Substitutions in a nanobody against a Paenibacillus IDEAL domain-containing protein

The target, an IDEAL domain-containing protein from Paenibacillus: MHRRQWLAAYEKLVLLSDEYSRRIATCKEIIEVVIGGVYRSQVNWHQETLSEIIAAILDIQYSLELKLRLIEAEKAFLARLIDRNSDNH

The starting nanobody, numbered sequentially along its chain: QVQLVESGGGLVQAGGSLRLSCGASGTVGDILIMGWYRQASGKQRELVASISSGGSTEYADSVKGRFTISRDNAKNTVYLQMNSLKPEDTAVYYCKAIVLPRRKLNDYWGQGTQVTVSS

Here is the predicted structure of the unmutated complex.
């Protein structure tokens, strides 16, 4: 009964990829907010601290993007398995 | 090591138009936001318009509806279309960019271009 198991796994991965996409979008939105604020303000930002904050958010974002790539690869693999067994019906 | 080069300034009559360009060159890295400040004689430098890498724009209230900022990411260039110019728009216009090469945030300014609007 492999097709039902593959479908269930695929559906879990879709939900997981949606979650990771939202987390990535949050990182991107926070960067936009911070940079817009820094652009408007010409004084009193400690540049090294700002760089460290932005770099930390980017580290989180890149880690999530790597994980999402793995999730998308597994989804594609399962989709091929599901399609092969669908064609044999 | 980013250089910003402004062009397009000059003398124009009130009601006229000008288009400013600012190109970024050098080790530009990821440009996060670019835009324009201006400084009239004897006044503080003020934000005119900005555009982020994500496409978000901001305008000073005094220029909304008359000025439009846009960019060409392939050329690392930002444009400011200035319509319905007024004598109050007379200033030196400075391009400003924030970039993040190798995880270090840096501000860069151009040398400025004069815009003079005659009555």
């Amino acid at each position: 009964m492999h097709r039902r198991q593959w479908l269930a796994a695929y559906e879990k991965l879709v939900l997981l990829s949606d979650e990771y996409s939202r987390r990535i979008a949050t990182c991107k939105e926070i960067i936009e907010v911070v940079i817009g604020g820094v652009y408007r303000s010409q004084v009193n930002w400690h540049q090294e601290t700002l760089s460290e904050i932005i770099a930390a958010i980017l580290d989180i974002q890149y880690s999530l993007e790597l994980k999402l790539r793995l999730i998308e690869a597994e989804k594609a693999f399962l989709a091929r398995l599901i399609d092969r067994n669908s064609d044999n019906h | 090591q980013v250089q910003l080069v402004e062009s397009g300034g000059g003398l124009v009559q009130a009601g006229g138009s000008l288009r400013l360009s600012c190109g970024a060159s050098g080790t530009v890295g990821d440009i996060l936001i670019m835009g324009w400040y201006r400084q009239a004689s004897g006044k503080q430098r003020e934000l005119v318009a900005s555009i982020s890498s994500g496409g978000s724009t901001e305008y000073a209230d005094s220029v909304k509806g008359r000025f439009t900022i846009s960019r060409d990411n392939a050329k690392n260039t930002v444009y400011l279309q200035m319509n319905s110019l007024k004598p109050e728009d007379t200033a030196v216009y400075y391009c400003k960019a924030i970039v993040l090469p190798r995880r270090k945030l840096n501000d860069y300014w151009g040398q400025g271009t004069q815009v003079t609007v005659s009555s």

Every structure and every effect on binding here is a computer prediction, not a measurement.

1. Do Ile33→Leu in the binder's CDR1 and Ser52→Ile in CDR2 help or harm binding? They are predicted to harm it badly. In the starting design, the first baseline, Ile33 rests against the target's Ile35 and Tyr39, and Ser52 hydrogen-bonds to the target's Glu32. Leucine branches at a different carbon, and isoleucine has no hydroxyl to offer a carboxylate. Either change could matter, but the mutant cannot be placed reliably on the target.

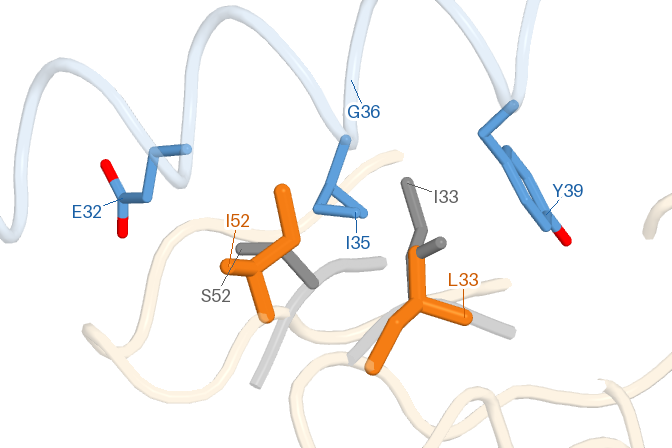
Ile33→Leu and Ser52→Ile near the target's Glu32, Ile35 and Tyr39, with old side chains gray, new ones orange and target residues blue. Each close-up shows one of several predicted models, with close polar atoms joined by dashes; the description keeps to bonds found in a majority of the models.

2. If a mutant with Ile33→Val and, in CDR3, Ile98→Arg were built, would it beat the baseline? Probably not; it is expected to fall far short. Both isoleucines touch the target's Tyr39, and Ile98 also meets its Val38. Valine shortens one nonpolar side chain while arginine brings charge to a greasy patch, which may explain why no dependable binding pose emerges.

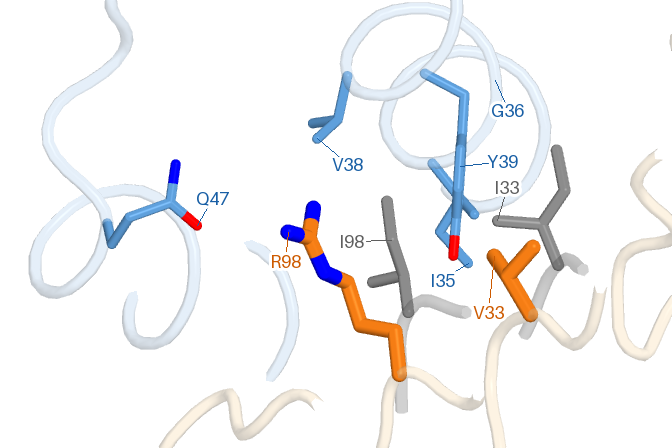
Ile33→Val and Ile98→Arg beside the target's Ile35, Val38, Tyr39 and Gln47.

3. Would Ile33→Thr with Leu105→Ser in CDR3 raise or lower binding? Lower it sharply, the prediction says. The baseline's Leu105 lies against the target's Leu50 and Ser51, with a backbone hydrogen bond to the latter. Both substitutions trade a hydrophobic side chain for a smaller polar one, plausibly giving up buried surface, and the mutant's position on the target becomes uncertain.

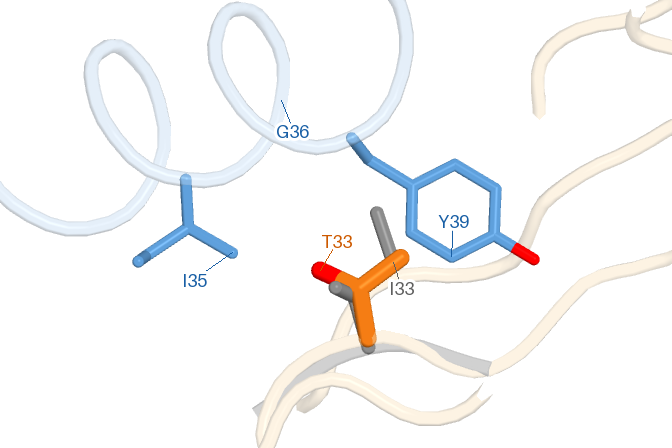
Ile33→Thr, laid onto the baseline's pose, near the target's Ile35, Gly36 and Tyr39.

4. Do Gly54→Ser in CDR2 and Lys104→Thr in CDR3 strengthen the binder's hold? No, predicted binding gets weaker. Gly54 makes a backbone hydrogen bond to the target's Glu32, whereas Lys104 only grazes its Ser51. Glycine permits close approaches and backbone angles that other residues resist, so its loss is the likelier cause, though the mutant yields no trustworthy structure to confirm this.

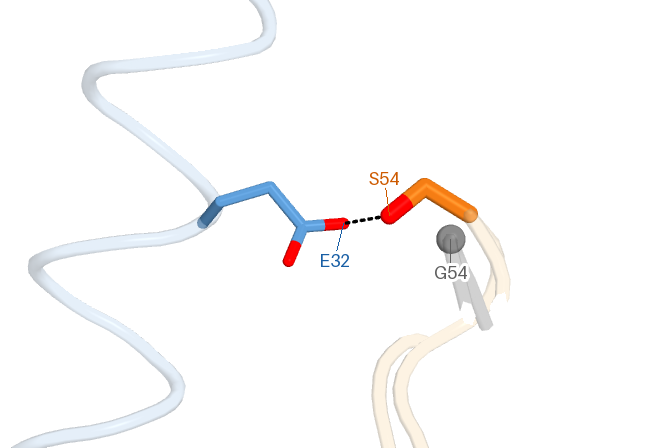
Gly54→Ser next to the target's Glu32.

5. Is the pairing of Ser56→Glu in CDR2 with Leu105→Ile a help or a harm? A large harm, as modelled. Ser56 sits just within reach of the target's Glu32, so glutamate there could meet a repelling charge. Isoleucine keeps position 105 hydrophobic but changes the shape it presents to the target's Leu50. The complex is too uncertain to show which matters more.

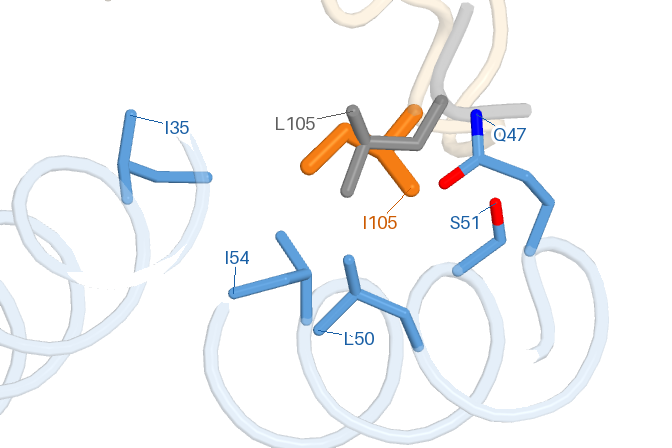
Leu105→Ile among the target's Ile35, Gln47, Leu50, Ser51 and Ile54.

6. Would a nanobody carrying Ser56→Arg and, in CDR3, Asn106→Tyr outdo the baseline? Most likely, yes; predicted binding improves. Where serine hardly reached the target, Arg56 lies along the target's Glu32 and forms a salt bridge with its Glu29. A long, positive side chain suits this acidic stretch of helix. Position 106 makes no lasting contact before or after, so arginine is the likelier contributor, although it is not tested alone. Both substitutions enter the baseline.

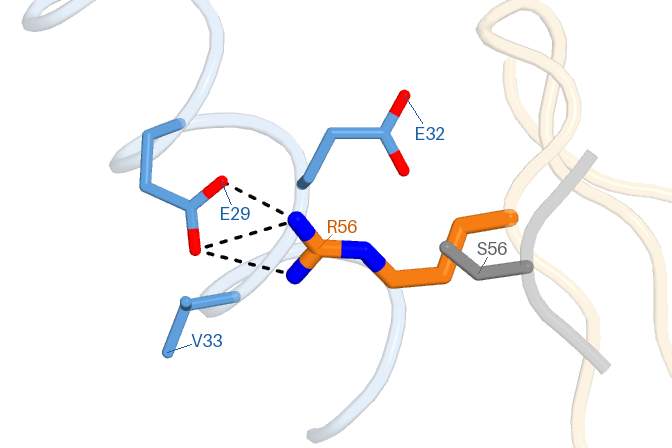
Ser56→Arg with the target's Glu29, Glu32 and Val33.

7. Relative to the new baseline, would Ser50→Asp in CDR2, with Arg103→Gly and Lys104→Glu in CDR3, raise or lower binding? The expectation is a steep drop. Ser50 touches the target's Tyr39, while Arg103 rests on its Ala55 and forms a salt bridge with its Asp59. The mutant, which finds no convincing pose, puts a charge beside the aromatic ring, removes the bridging side chain and makes the loop more acidic. All of these could contribute.

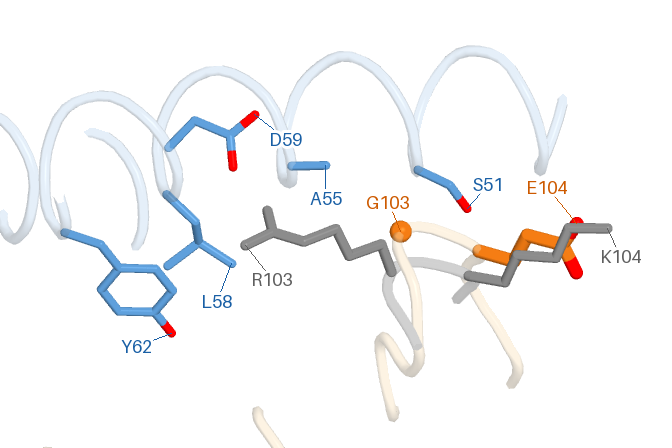
Arg103→Gly and Lys104→Glu, laid onto the baseline's pose, near the target's Ser51, Ala55 and Asp59.

8. Does Gly54→Lys, joined by Lys96→Tyr and Asp107→Thr in CDR3, tighten the grip on the target? No, computed binding is far weaker. Lys96 lies against the target's Tyr39 and is tied to it by hydrogen bonds involving the backbone; Asp107 just brushes the target's Gln47. A rigid ring may fit poorly in place of Lys96, and Gly54 is lost again despite lysine's attractive charge. No reliable arrangement remains to inspect.

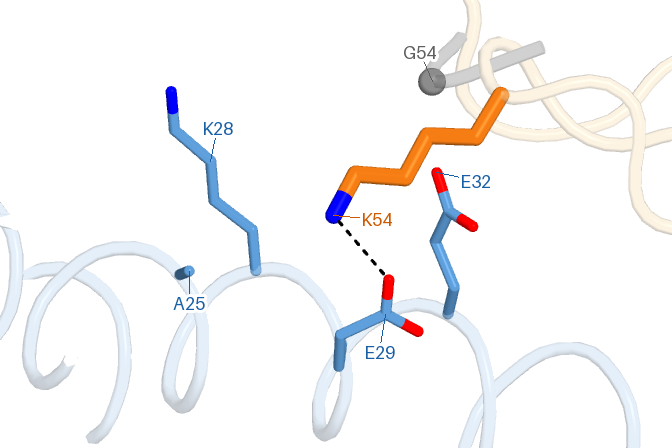
Gly54→Lys facing the target's Ala25, Lys28, Glu29 and Glu32.

9. Do Ser52→Asn and Glu58→Asn, both in CDR2, help or harm? They harm predicted binding. Asn52 still hydrogen-bonds to the target's Glu32, but the binder's Gly54 loses its backbone bond to that residue. Neutral Asn58 touches the target's Arg40 without the salt bridge that glutamate made. These losses apparently outweigh a new contact between the binder's Leu100 and the target's Ile54.

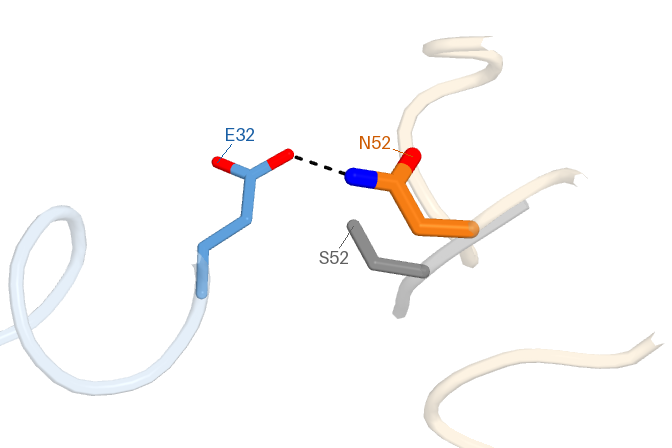
Ser52→Asn beside the target's Glu32.

10. Supposing Ser52→Thr and Glu58→Asp were made, would that mutant beat the baseline? By the prediction, yes. Thr52 preserves the hydrogen bond to the target's Glu32 and, with its extra methyl group, also presses against that residue. The shorter Asp58 keeps the salt bridge to the target's Arg40, and the binder's neighboring Tyr59 gains a backbone hydrogen bond to the same arginine. Keeping the chemistry while adjusting the shape seems to improve the fit. The pair is carried forward, and the credit cannot be divided.

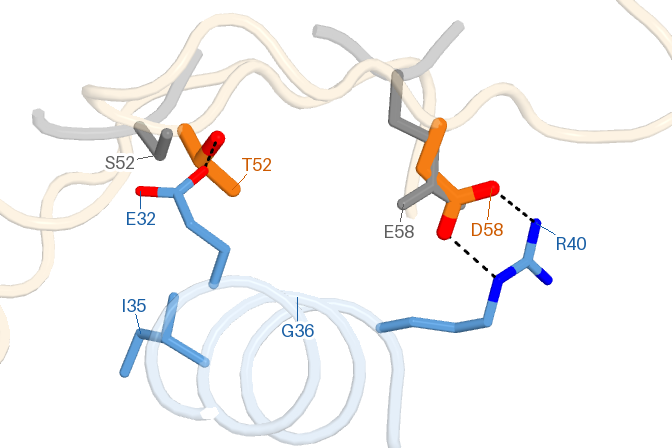
Ser52→Thr and Glu58→Asp with the target's Glu32, Ile35, Gly36 and Arg40.

11. Would Asp58→Asn, Arg103→His and Leu105→Thr together move binding up or down? Far down, as predicted. Asparagine and a mostly uncharged histidine are poor replacements in the salt bridges to the target's Arg40 and Asp59, and threonine offers its Leu50 less nonpolar surface. With separate parts of the interface altered at once, the mutant has no well-defined pose.

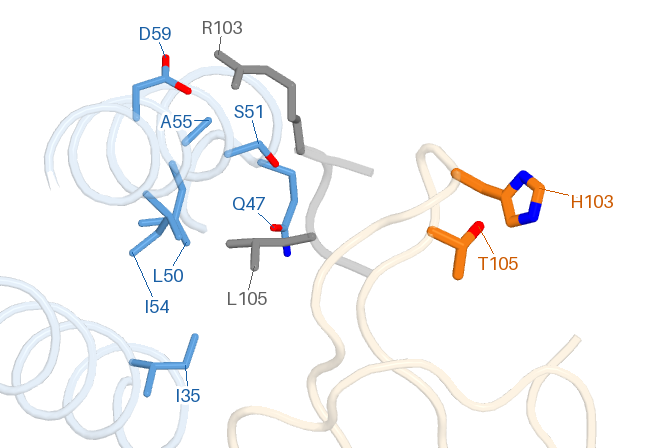
Leu105→Thr and Arg103→His, laid onto the baseline's pose, near the target's Leu50, Ser51, Ala55 and Asp59.

12. Do Val99→Ile and Lys104→Thr, both in CDR3, strengthen binding? No, modelled binding stays roughly where it was. Neither valine nor isoleucine at 99 keeps steady contact with the target, and Thr104 skims the target's Ser51 much as lysine did. The baseline is unchanged. That Thr104 is tolerated here adds to the suspicion that Gly54→Ser causes the loss in the fourth mutant.

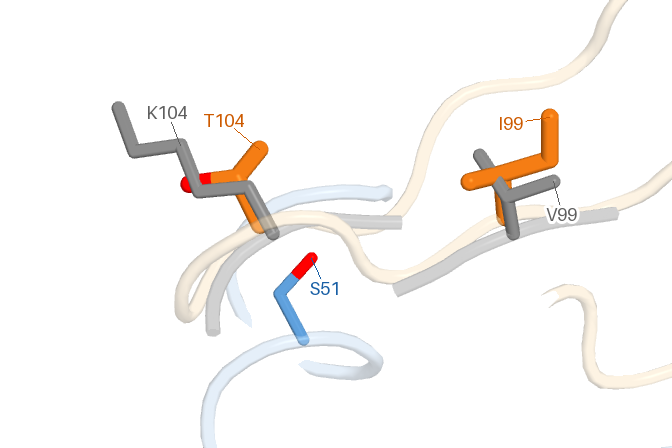
Lys104→Thr and Val99→Ile, shown with the target's Ser51.

13. Is binding helped or harmed by Gly35→Trp in CDR1 together with Thr52→Asn? It is greatly harmed, in the computed result. Gly35 makes a backbone hydrogen bond to the target's Tyr39, and tryptophan probably fills space that the tyrosine needs. Asparagine also replaces the threonine that fits against the target's Glu32. Crowding remains an inference, since the mutant cannot be positioned with any certainty.

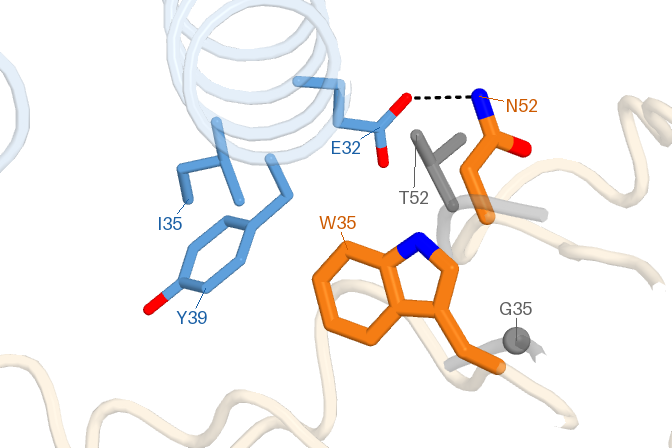
Thr52→Asn and Gly35→Trp near the target's Glu32, Ile35 and Tyr39.

14. Would a mutant built with Arg103→Tyr and Leu105→Thr bind better than the baseline? Probably not; it is predicted to fall short. Tyr103 spreads over the target's Ala55, Leu58 and Tyr62, but the salt bridge to its Asp59 becomes a hydrogen bond. Thr105 keeps the backbone bond to the target's Ser51, still touches its Leu50, and adds hydrogen bonds to its Gln47 and Ser51. The new contacts apparently do not repay the loss of arginine's charge, leucine's hydrophobic bulk, or both.

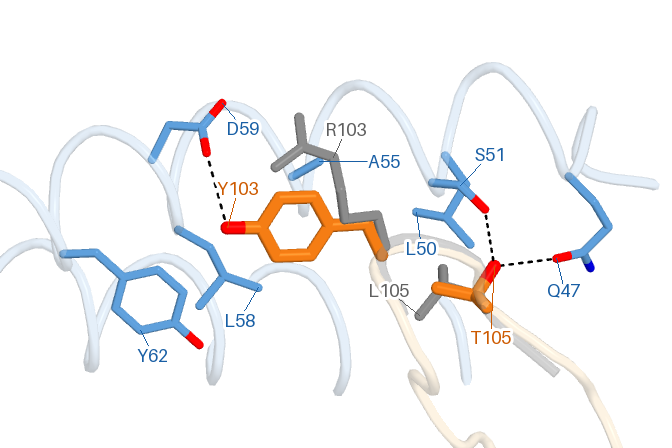
Leu105→Thr and Arg103→Tyr along the target's Gln47, Leu50, Ser51, Ala55, Leu58, Asp59 and Tyr62.

15. Should Gly35→Leu and Gly54→Leu, with Leu100→Arg in CDR3, be expected to raise or lower binding? Lower it, and by a wide margin. Both glycines bond to the target through their backbones, where added bulk may get in the way. In this baseline Leu100 nestles against the target's Ile54 and Leu58, a nonpolar surface ill suited to arginine. The prediction settles on no credible complex, leaving the blame unassigned.

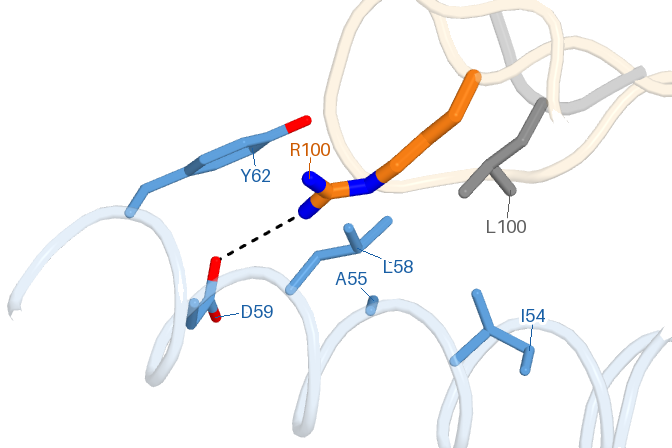
Leu100→Arg by the target's Ile54, Ala55, Leu58, Asp59 and Tyr62.

16. Do the CDR3 substitutions Val99→Ile, Pro101→Tyr and Lys104→Thr give a firmer hold? Yes, predicted binding strengthens. This mutant differs from the twelfth only by Pro101→Tyr, so that substitution makes the difference in this setting. The contacts do not explain how: positions 99 and 101 never steadily touch the target, and 104 only grazes its Ser51. The binder's Asp107 does gain a hydrogen bond to the target's Gln47, perhaps because removing proline lets the loop settle differently. All three join the baseline.

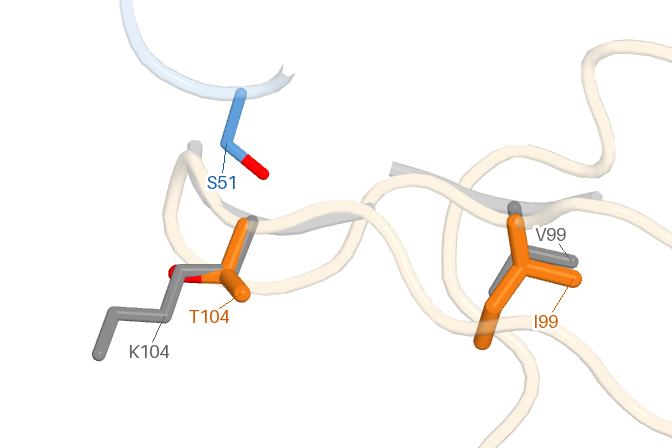
Lys104→Thr and Val99→Ile with the target's Ser51.

17. Do Ser50→Leu and Gly54→Asn help or harm the binder? They do severe harm to predicted binding. Leu50 reaches the target's Arg40 as well as Tyr39, while Asn54 touches its Glu32 without glycine's backbone bond. The binder's Leu47 and Tyr59 lose hold of Arg40, and its Asp107 lets go of the target's Gln47. Its Arg56, Lys96 and Ile98 gain contacts with the target's Glu32, Tyr39 and Val38 respectively, but the larger side chains seem to disturb the overall fit. The baseline stands.

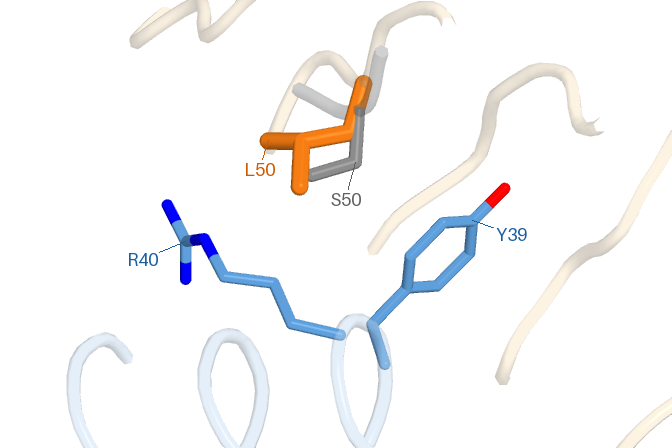
Ser50→Leu next to the target's Tyr39 and Arg40.

The best design overall is the sixteenth mutant, which carries Ser52→Thr, Ser56→Arg, Glu58→Asp, Val99→Ile, Pro101→Tyr, Lys104→Thr and Asn106→Tyr. It is predicted to bind far better than the starting nanobody, through a confidently modelled interface.

Its sequence: QVQLVESGGGLVQAGGSLRLSCGASGTVGDILIMGWYRQASGKQRELVASITSGGRTDYADSVKGRFTISRDNAKNTVYLQMNSLKPEDTAVYYCKAIILYRRTLYDYWGQGTQVTVSS

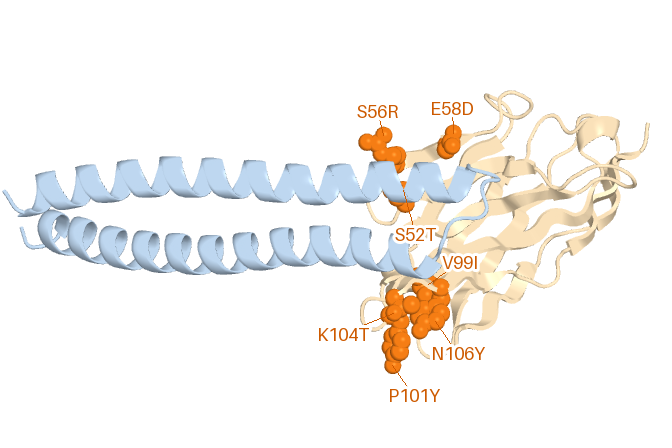
The whole final complex, with the target pale blue, the binder pale orange and side chains that differ from the start as orange spheres.

What, then, does this target want from a binder? The predictions favor a close fit around the target's Tyr39, supplied by the binder's Ile33, Tyr37, Leu47, Lys96 and Ile98, with small residues at 35 and 50 and backbone hydrogen bonds from Gly35 and Trp36. The binder's Leu32, Ile33 and Ile98 cover the target's Ile35, and its Leu105 gives the target's Leu50 a hydrophobic partner.

Around that core they favor complementary charges: binder Arg56 for target Glu29, Asp58 for Arg40, and Arg103 for Asp59. The target's Glu32 suits a small hydroxyl-bearing residue at binder position 52 and glycine at 54. Binder positions 99, 101, 104 and 106 have room for change, and tyrosine at 101 is favored despite making no steady contact.

The predictions argue against enlarging Gly35, Ser50 or Gly54, replacing Ile33 or Leu105, and removing the charge at 58 or 103. Because substitutions always come in groups here, these warnings rest on recurring patterns rather than on single changes.